# Reading an antibody interface on a bacterial STAS domain

The target is a bacterial STAS domain-containing protein. The site is a mostly helical surface where hydrophobic residues lie among serines and charged side chains.

Target sequence: MGHFQVDIQFADDVAIFKTSGYINDLGGEKIEKQCEDVLREGYRKVIINLSDSPIINSIGISILIGIVDRINKAEGNVFFTNVTNSNSRVFDFMGLSKYAPIFRTVEDAVRHVSGQA

The binder is an antibody Fv with a heavy chain (HC) and a light chain (LC).

Starting design: VH: EVQLQESGPSLVKPSQTLSLTCSVTGDALALILLSWIRKFPGNKLEYMGYILEDGSTNYHPSLKSRISITRDTSKNQHYLQLSSVTTEDTATYYCANNFGLYWGEGTLVTVSA VL: DIVLTQSPATLSVTPGDSVSLSCRASQSVYIRLHWYQQKSHESPRLLIKYVSTLQSGIPSRFSGSGSGTDFTLSINSVETEDFGMYFCQQIYSKTITFGGGTKLEIK

Numbering is sequential along each chain. Binder residues are marked HC or LC, and unmarked residues belong to the target. Every structure and binding effect here comes from computation, not from experiment. Each design modifies the running best, initially the starting design, and is compared with it.

## Design 1

Problem: What happens on changing LC arginine 32 to tyrosine, in CDR-L1?

Solution: The design is predicted to bind worse. The arginine forms a salt bridge with Glu32 and packs against Ile63, whereas the variant cannot be placed reliably. Tyrosine supplies bulk but no charge, which suggests that the pairing with Glu32 matters.

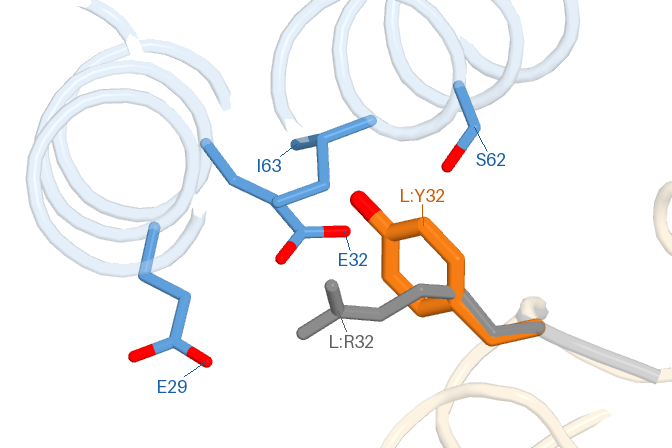
LC arginine 32 to tyrosine, overlaid on the earlier pose near Glu29, Glu32 and Ile63, with the old side chain gray, the new one orange and target residues blue. Dashes in these pictures mark polar contacts in a single prediction; the discussion ignores those that don't recur across predictions.

## Design 2

Problem: What if LC arginine 32 to tyrosine comes with HC leucine 52 to asparagine and HC asparagine 98 to tyrosine?

Solution: Predicted affinity falls. Besides giving up the salt bridge, the design puts a polar group where HC Leu52 meets Ile59. HC Asn98 only grazes Met94. With the new pose uncertain, the individual effects cannot be separated.

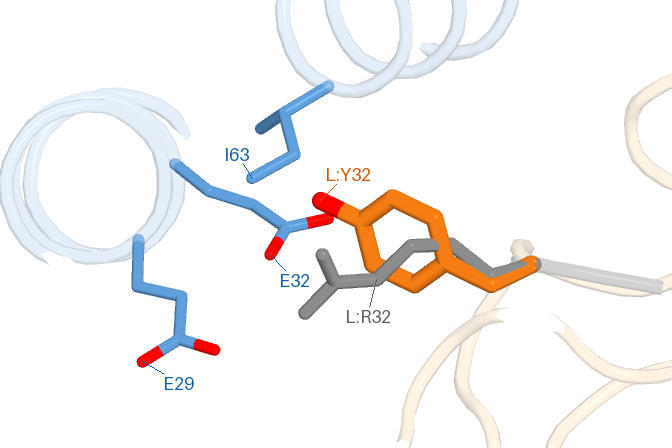
LC arginine 32 to tyrosine, overlaid on the earlier pose beside Glu29, Glu32 and Ile63.

## Design 3

Problem: Does it matter if CDR-L1 changes LC isoleucine 31 to valine?

Solution: This is predicted to be neutral. Isoleucine rests against Gly66 and Arg70, while the shorter valine reaches only Gly66. The Arg70 contact apparently adds little, and the starting design remains the running best.

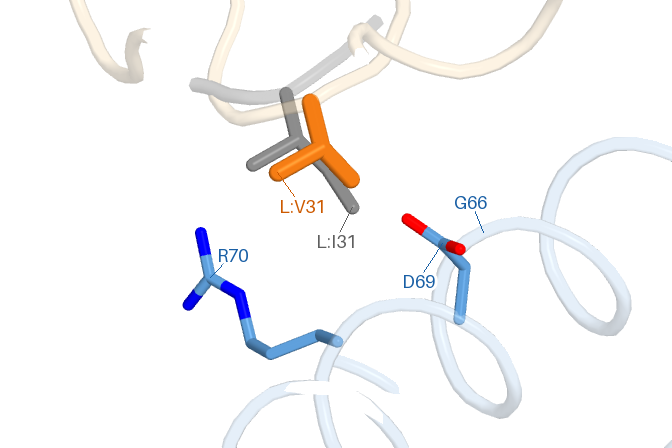
LC isoleucine 31 to valine, near Gly66, Asp69 and Arg70.

## Design 4

Problem: How does a design fare with HC tyrosine 50 to alanine and LC serine 52 to asparagine?

Solution: The pair is a predicted loss, with no dependable pose. HC Tyr50 covers Ile59 in CDR-H2, and alanine is probably too small to replace it. LC Ser52 makes only glancing contact with Asp69 and Lys73, though its substitution may contribute too.

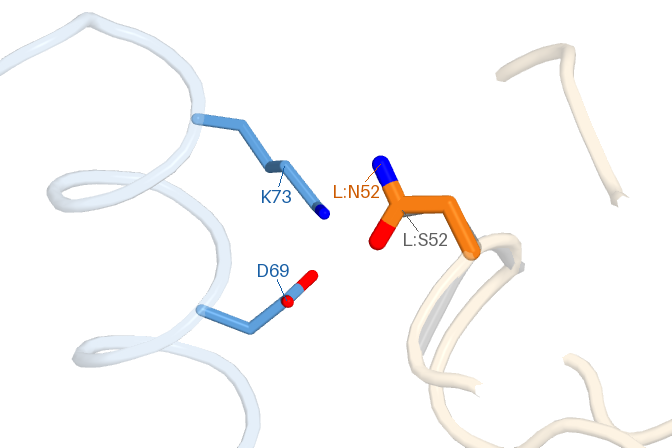
LC serine 52 to asparagine, overlaid on the earlier pose near Asp69 and Lys73.

## Design 5

Problem: In CDR-H1, what follows from HC alanine 30 to serine plus HC isoleucine 32 to leucine?

Solution: Together they are expected to hurt. Both original residues brush Phe93, and HC Ile32 also skims Ser58. The variant has no trustworthy placement, and such faint contacts do not explain the loss.

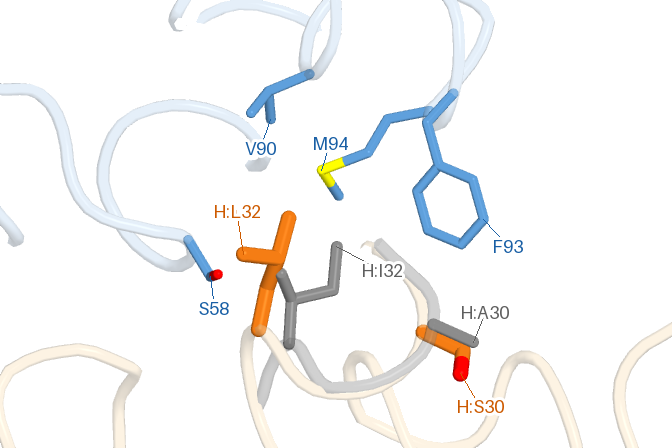
HC isoleucine 32 to leucine and HC alanine 30 to serine, near Ser58, Val90, Phe93 and Met94.

## Design 6

Problem: What is the effect of HC aspartate 27 to glutamate, HC leucine 52 to glutamate and LC lysine 49 to asparagine?

Solution: The combination is predicted to be deleterious. HC Asp27 lies against Phe93, HC Leu52 against Ile59, and the framework residue LC Lys49 just reaches Met94 and Tyr99. The new pose is unresolved. A carboxylate beside hydrophobic Ile59 is one plausible cause, since burying charge is costly.

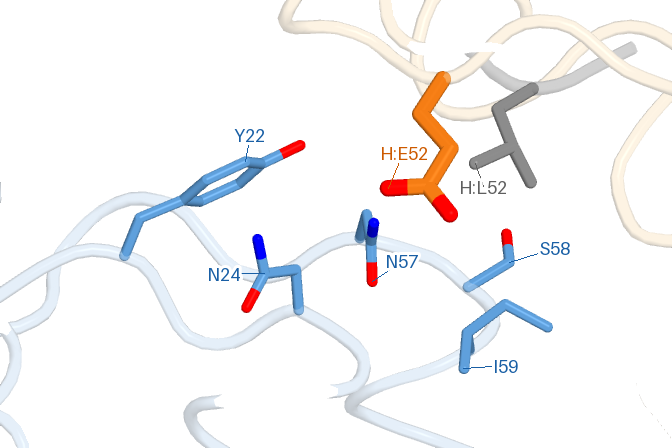
HC leucine 52 to glutamate, near Asn57, Ser58 and Ile59.

## Design 7

Problem: What comes of HC leucine 29 to proline with LC arginine 32 to phenylalanine?

Solution: The model predicts a loss and settles on no clear pose. HC Leu29 sits against Arg89, Val90 and Phe93, and proline could shorten that reach and distort CDR-H1. Phenylalanine, like tyrosine, cannot form the salt bridge to Glu32. Either change could be responsible.

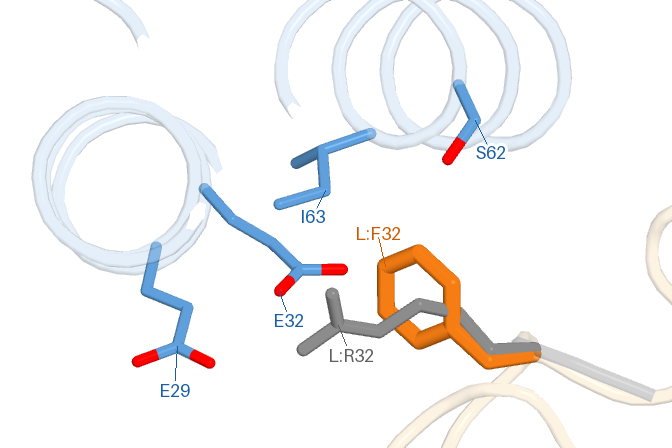
LC arginine 32 to phenylalanine, overlaid on the earlier pose near Glu29, Glu32 and Ile63.

## Design 8

Problem: How do the CDR3 loops respond to HC phenylalanine 99 to leucine and LC lysine 94 to asparagine?

Solution: Binding is predicted to weaken. HC Phe99 lays its ring against Ile59 and Ser62, and LC Lys94 pairs with Asp25. The variant's placement is uncertain, but less packing surface and a missing charge could each contribute.

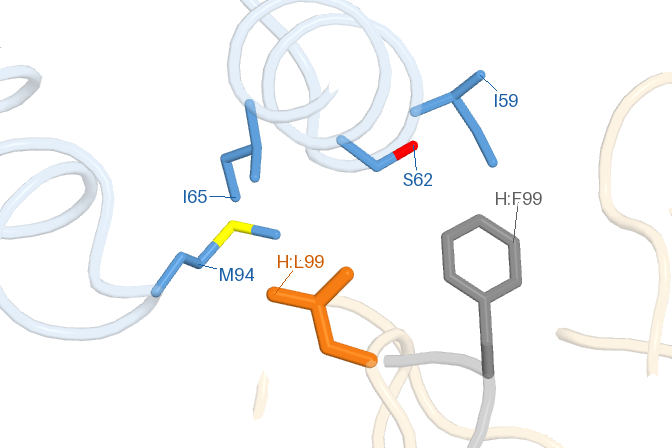
HC phenylalanine 99 to leucine, overlaid on the earlier pose among Ile59, Ser62, Ile65 and Met94.

## Design 9

Problem: What does LC tyrosine 50 to alanine do in CDR-L2?

Solution: It is expected to hurt. The tyrosine hydrogen-bonds to the Ser62 backbone and packs along Ser62, Ile65 and Gly66. Alanine offers neither ring nor hydroxyl, and no reliable pose emerges. Because glycine leaves the helix surface open, a broad ring probably fits especially well here.

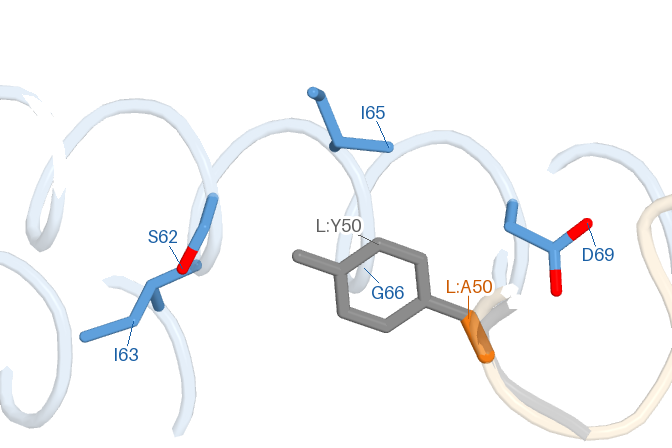
LC tyrosine 50 to alanine, overlaid on the earlier pose along Ser62, Ile65, Gly66 and Asp69.

## Design 10

Problem: What happens with HC asparagine 98 to tyrosine alone, in CDR-H3?

Solution: The result is a large predicted gain. Where asparagine hardly reaches Met94, tyrosine packs against Ile59 and Ser62, probably filling underused space. Neighboring HC Phe99 trades Ile59 for Ser58 and Met94. LC Tyr30 gains contact with Glu32, while LC Tyr50 loses its packing against Ser62.

This becomes the running best. The same substitution appears in design 2, where its companions seem to mask the benefit.

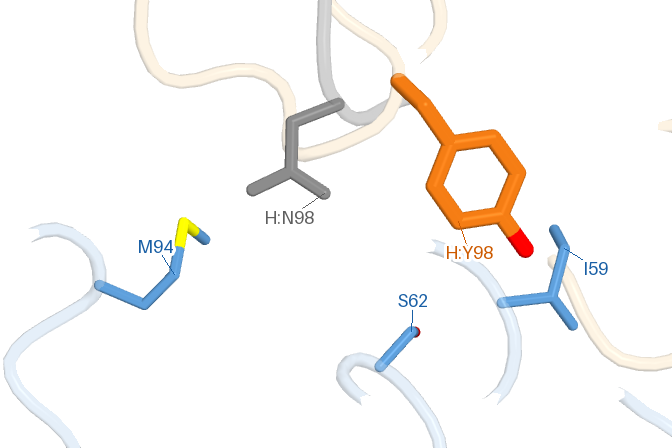
HC asparagine 98 to tyrosine, near Ile59, Ser62 and Met94.

## Design 11

Problem: What results from LC tyrosine 30 to histidine, LC isoleucine 31 to arginine and LC tyrosine 50 to histidine?

Solution: Predicted affinity falls sharply. LC Arg31 exchanges packing on Arg70 for a salt bridge with Asp69. However, LC His30 loses the tyrosine's contacts with Glu32 and Glu36. LC His50 still lies against Ile65, Gly66 and Asp69, but the hydrogen bonds to Ser62 and Lys73 disappear. The new salt bridge apparently cannot offset these losses.

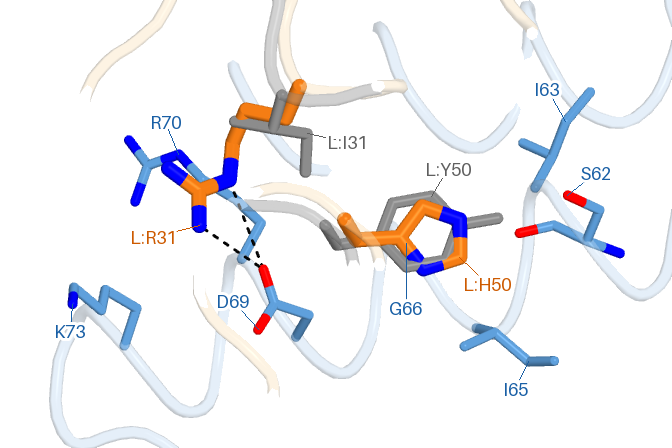
LC tyrosine 50 to histidine and LC isoleucine 31 to arginine, near Ser62, Ile65, Gly66, Asp69, Arg70 and Lys73.

## Design 12

Problem: How does the binder fare with HC tyrosine 98 to phenylalanine, LC isoleucine 31 to alanine and LC lysine 94 to serine?

Solution: It is predicted to bind far worse, and its pose is uncertain. The ring that faces Ile59 and Ser62 loses its hydroxyl, the side chain against Arg70 shrinks, and Asp25 loses its charged partner. Design 8 also removes that lysine, making it a suspect, though neither design isolates it.

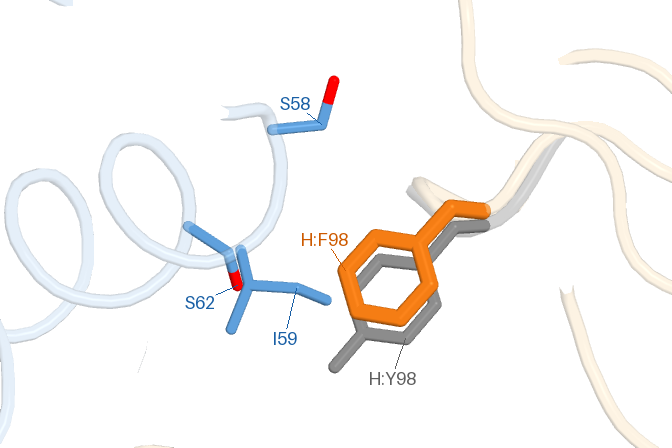
HC tyrosine 98 to phenylalanine, beside Ser58, Ile59 and Ser62.

## Design 13

Problem: What is the effect of LC arginine 32 to asparagine?

Solution: This is predicted to be strongly deleterious. In the running best, the arginine bridges to both Glu29 and Glu32, and with asparagine no convincing pose is found. Since aromatic and small polar replacements both fare poorly on their own, this acidic patch likely needs a long, positively charged partner.

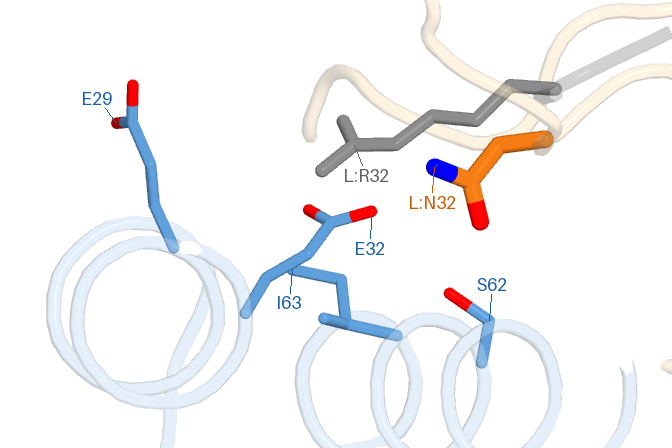
LC arginine 32 to asparagine, facing Glu29 and Glu32.

## Design 14

Problem: What if CDR-H3 changes HC tyrosine 98 to asparagine and HC phenylalanine 99 to tyrosine?

Solution: A large predicted loss follows, without a well-defined pose. Restoring asparagine removes the ring against Ile59 and Ser62, which may be explanation enough. HC Phe99 contacts Ser58, Ser62 and Met94, and the effect of adding a hydroxyl there remains unknown.

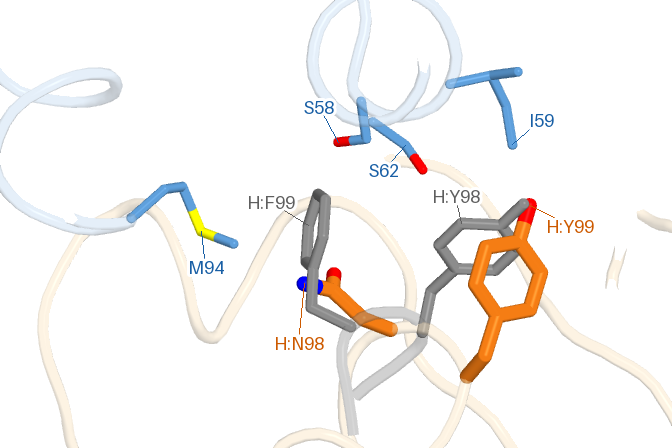
HC phenylalanine 99 to tyrosine and HC tyrosine 98 to asparagine, overlaid on the earlier pose near Ser58, Ile59, Ser62 and Met94.

## Design 15

Problem: What follows from HC glutamate 53 to methionine, HC tyrosine 98 to leucine and HC tyrosine 102 to isoleucine?

Solution: The set is expected to hurt badly. HC Glu53 packs against Asn57 and Ser58 and hydrogen-bonds to the serine's backbone and side chain, a role methionine fills poorly. The rings of HC Tyr98, against Ile59 and Ser62, and HC Tyr102, against Phe93, also go. With the variant's position in doubt, no single cause stands out.

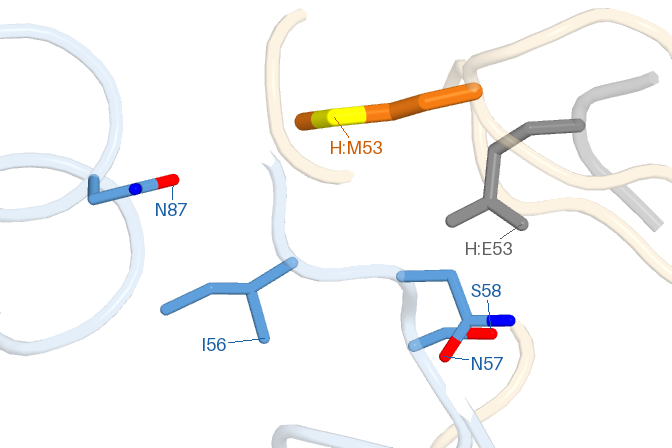
HC glutamate 53 to methionine, near Asn57 and Ser58.

## Design 16

Problem: What happens with HC isoleucine 32 to leucine and LC tyrosine 92 to lysine?

Solution: Predicted affinity rises, and this becomes the running best. At HC position 32, packing moves from Ser58 to Val90, a plausibly better hydrophobic match. Neither residue at LC position 92, in CDR-L3, holds a lasting target contact, though an indirect effect is possible. The leucine also appears in design 5, but with a different partner and background, so its own contribution is unsettled.

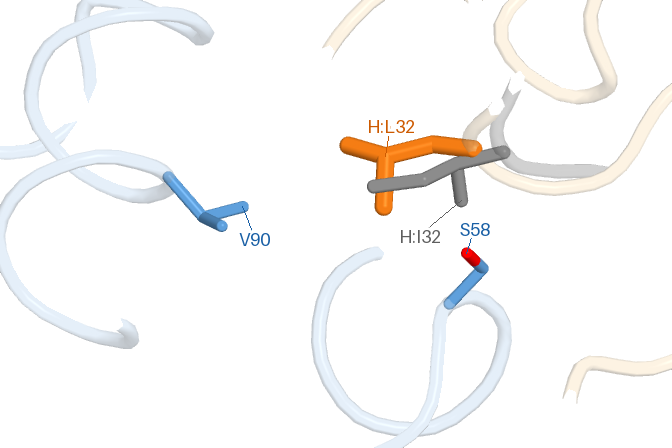
HC isoleucine 32 to leucine, near Ser58 and Val90.

## Design 17

Problem: What comes of HC leucine 33 to glycine, HC tyrosine 102 to phenylalanine and LC tyrosine 30 to lysine?

Solution: The combination is predicted to be beneficial and becomes the running best. HC Gly33 replaces side-chain packing on Ser58 with a backbone hydrogen bond, perhaps by allowing a closer approach. HC Phe102 keeps a ring against Phe93. LC Lys30 gives up the contacts with Glu32 and Glu36, so these seem dispensable.

Elsewhere, HC Asp27 gains a salt bridge with Arg89, HC Tyr98 shifts from Ser62 to Ser58, LC Lys49 meets Ile65, and LC Arg32 leaves Ile63. No one substitution can take the credit.

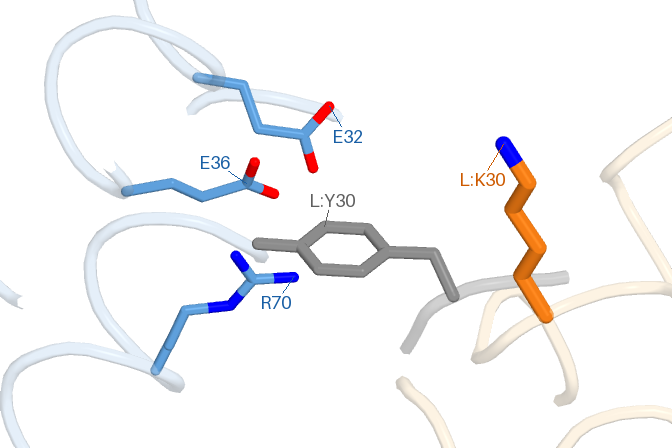
LC tyrosine 30 to lysine, near Glu32, Glu36 and Arg70.

## What this target wants from a binder

Design 17 is the best overall. It carries the substitutions from designs 10, 16 and 17 and is predicted to bind far better than the start, with a confidently modelled interface.

Final design: VH: EVQLQESGPSLVKPSQTLSLTCSVTGDALALLGLSWIRKFPGNKLEYMGYILEDGSTNYHPSLKSRISITRDTSKNQHYLQLSSVTTEDTATYYCANYFGLFWGEGTLVTVSA VL: DIVLTQSPATLSVTPGDSVSLSCRASQSVKIRLHWYQQKSHESPRLLIKYVSTLQSGIPSRFSGSGSGTDFTLSINSVETEDFGMYFCQQIKSKTITFGGGTKLEIK

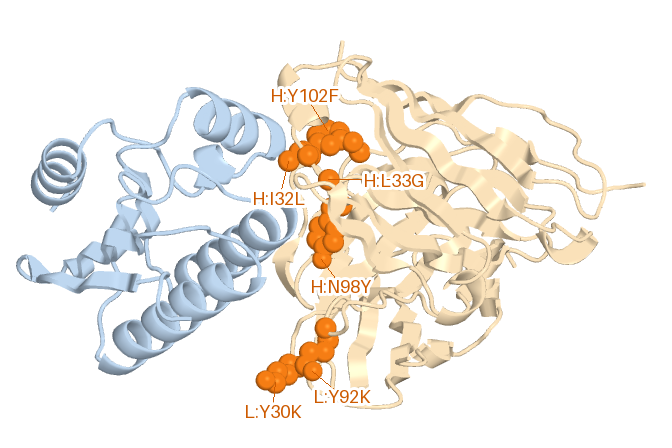
The final complex, with the target pale blue, the binder pale orange and side chains that differ from the start as orange spheres.

The predictions favor aromatic packing at the center. The clearest case is HC Tyr98 against Ser58 and Ile59, with HC Phe99 beside it on Ser62, Ile65 and Met94. LC Tyr50 supplies a ring over Ile65 and Gly66 along with hydrogen bonds to Ser62.

With less direct evidence, they favor nonpolar cover for Val90, Phe93 and Met94 from HC Leu29, Leu31, Leu32, Leu101 and Phe102, and for Ile59 from HC Leu52. Ser58 takes hydrogen bonds from HC Glu53 and the HC Gly33 backbone.

Around this core, the predictions favor complementary charges, above all LC Arg32 opposite Glu32. The final model also pairs LC Lys94 with Asp25, LC Lys49 with Asp69 and HC Asp27 with Arg89.

The changes most clearly disfavored are neutralizing LC Arg32 and stripping the ring from LC Tyr50. Removing the ring at HC position 98, placing polar residues at HC position 52 and replacing LC Lys94 also accompany predicted losses, though only in combination with other substitutions.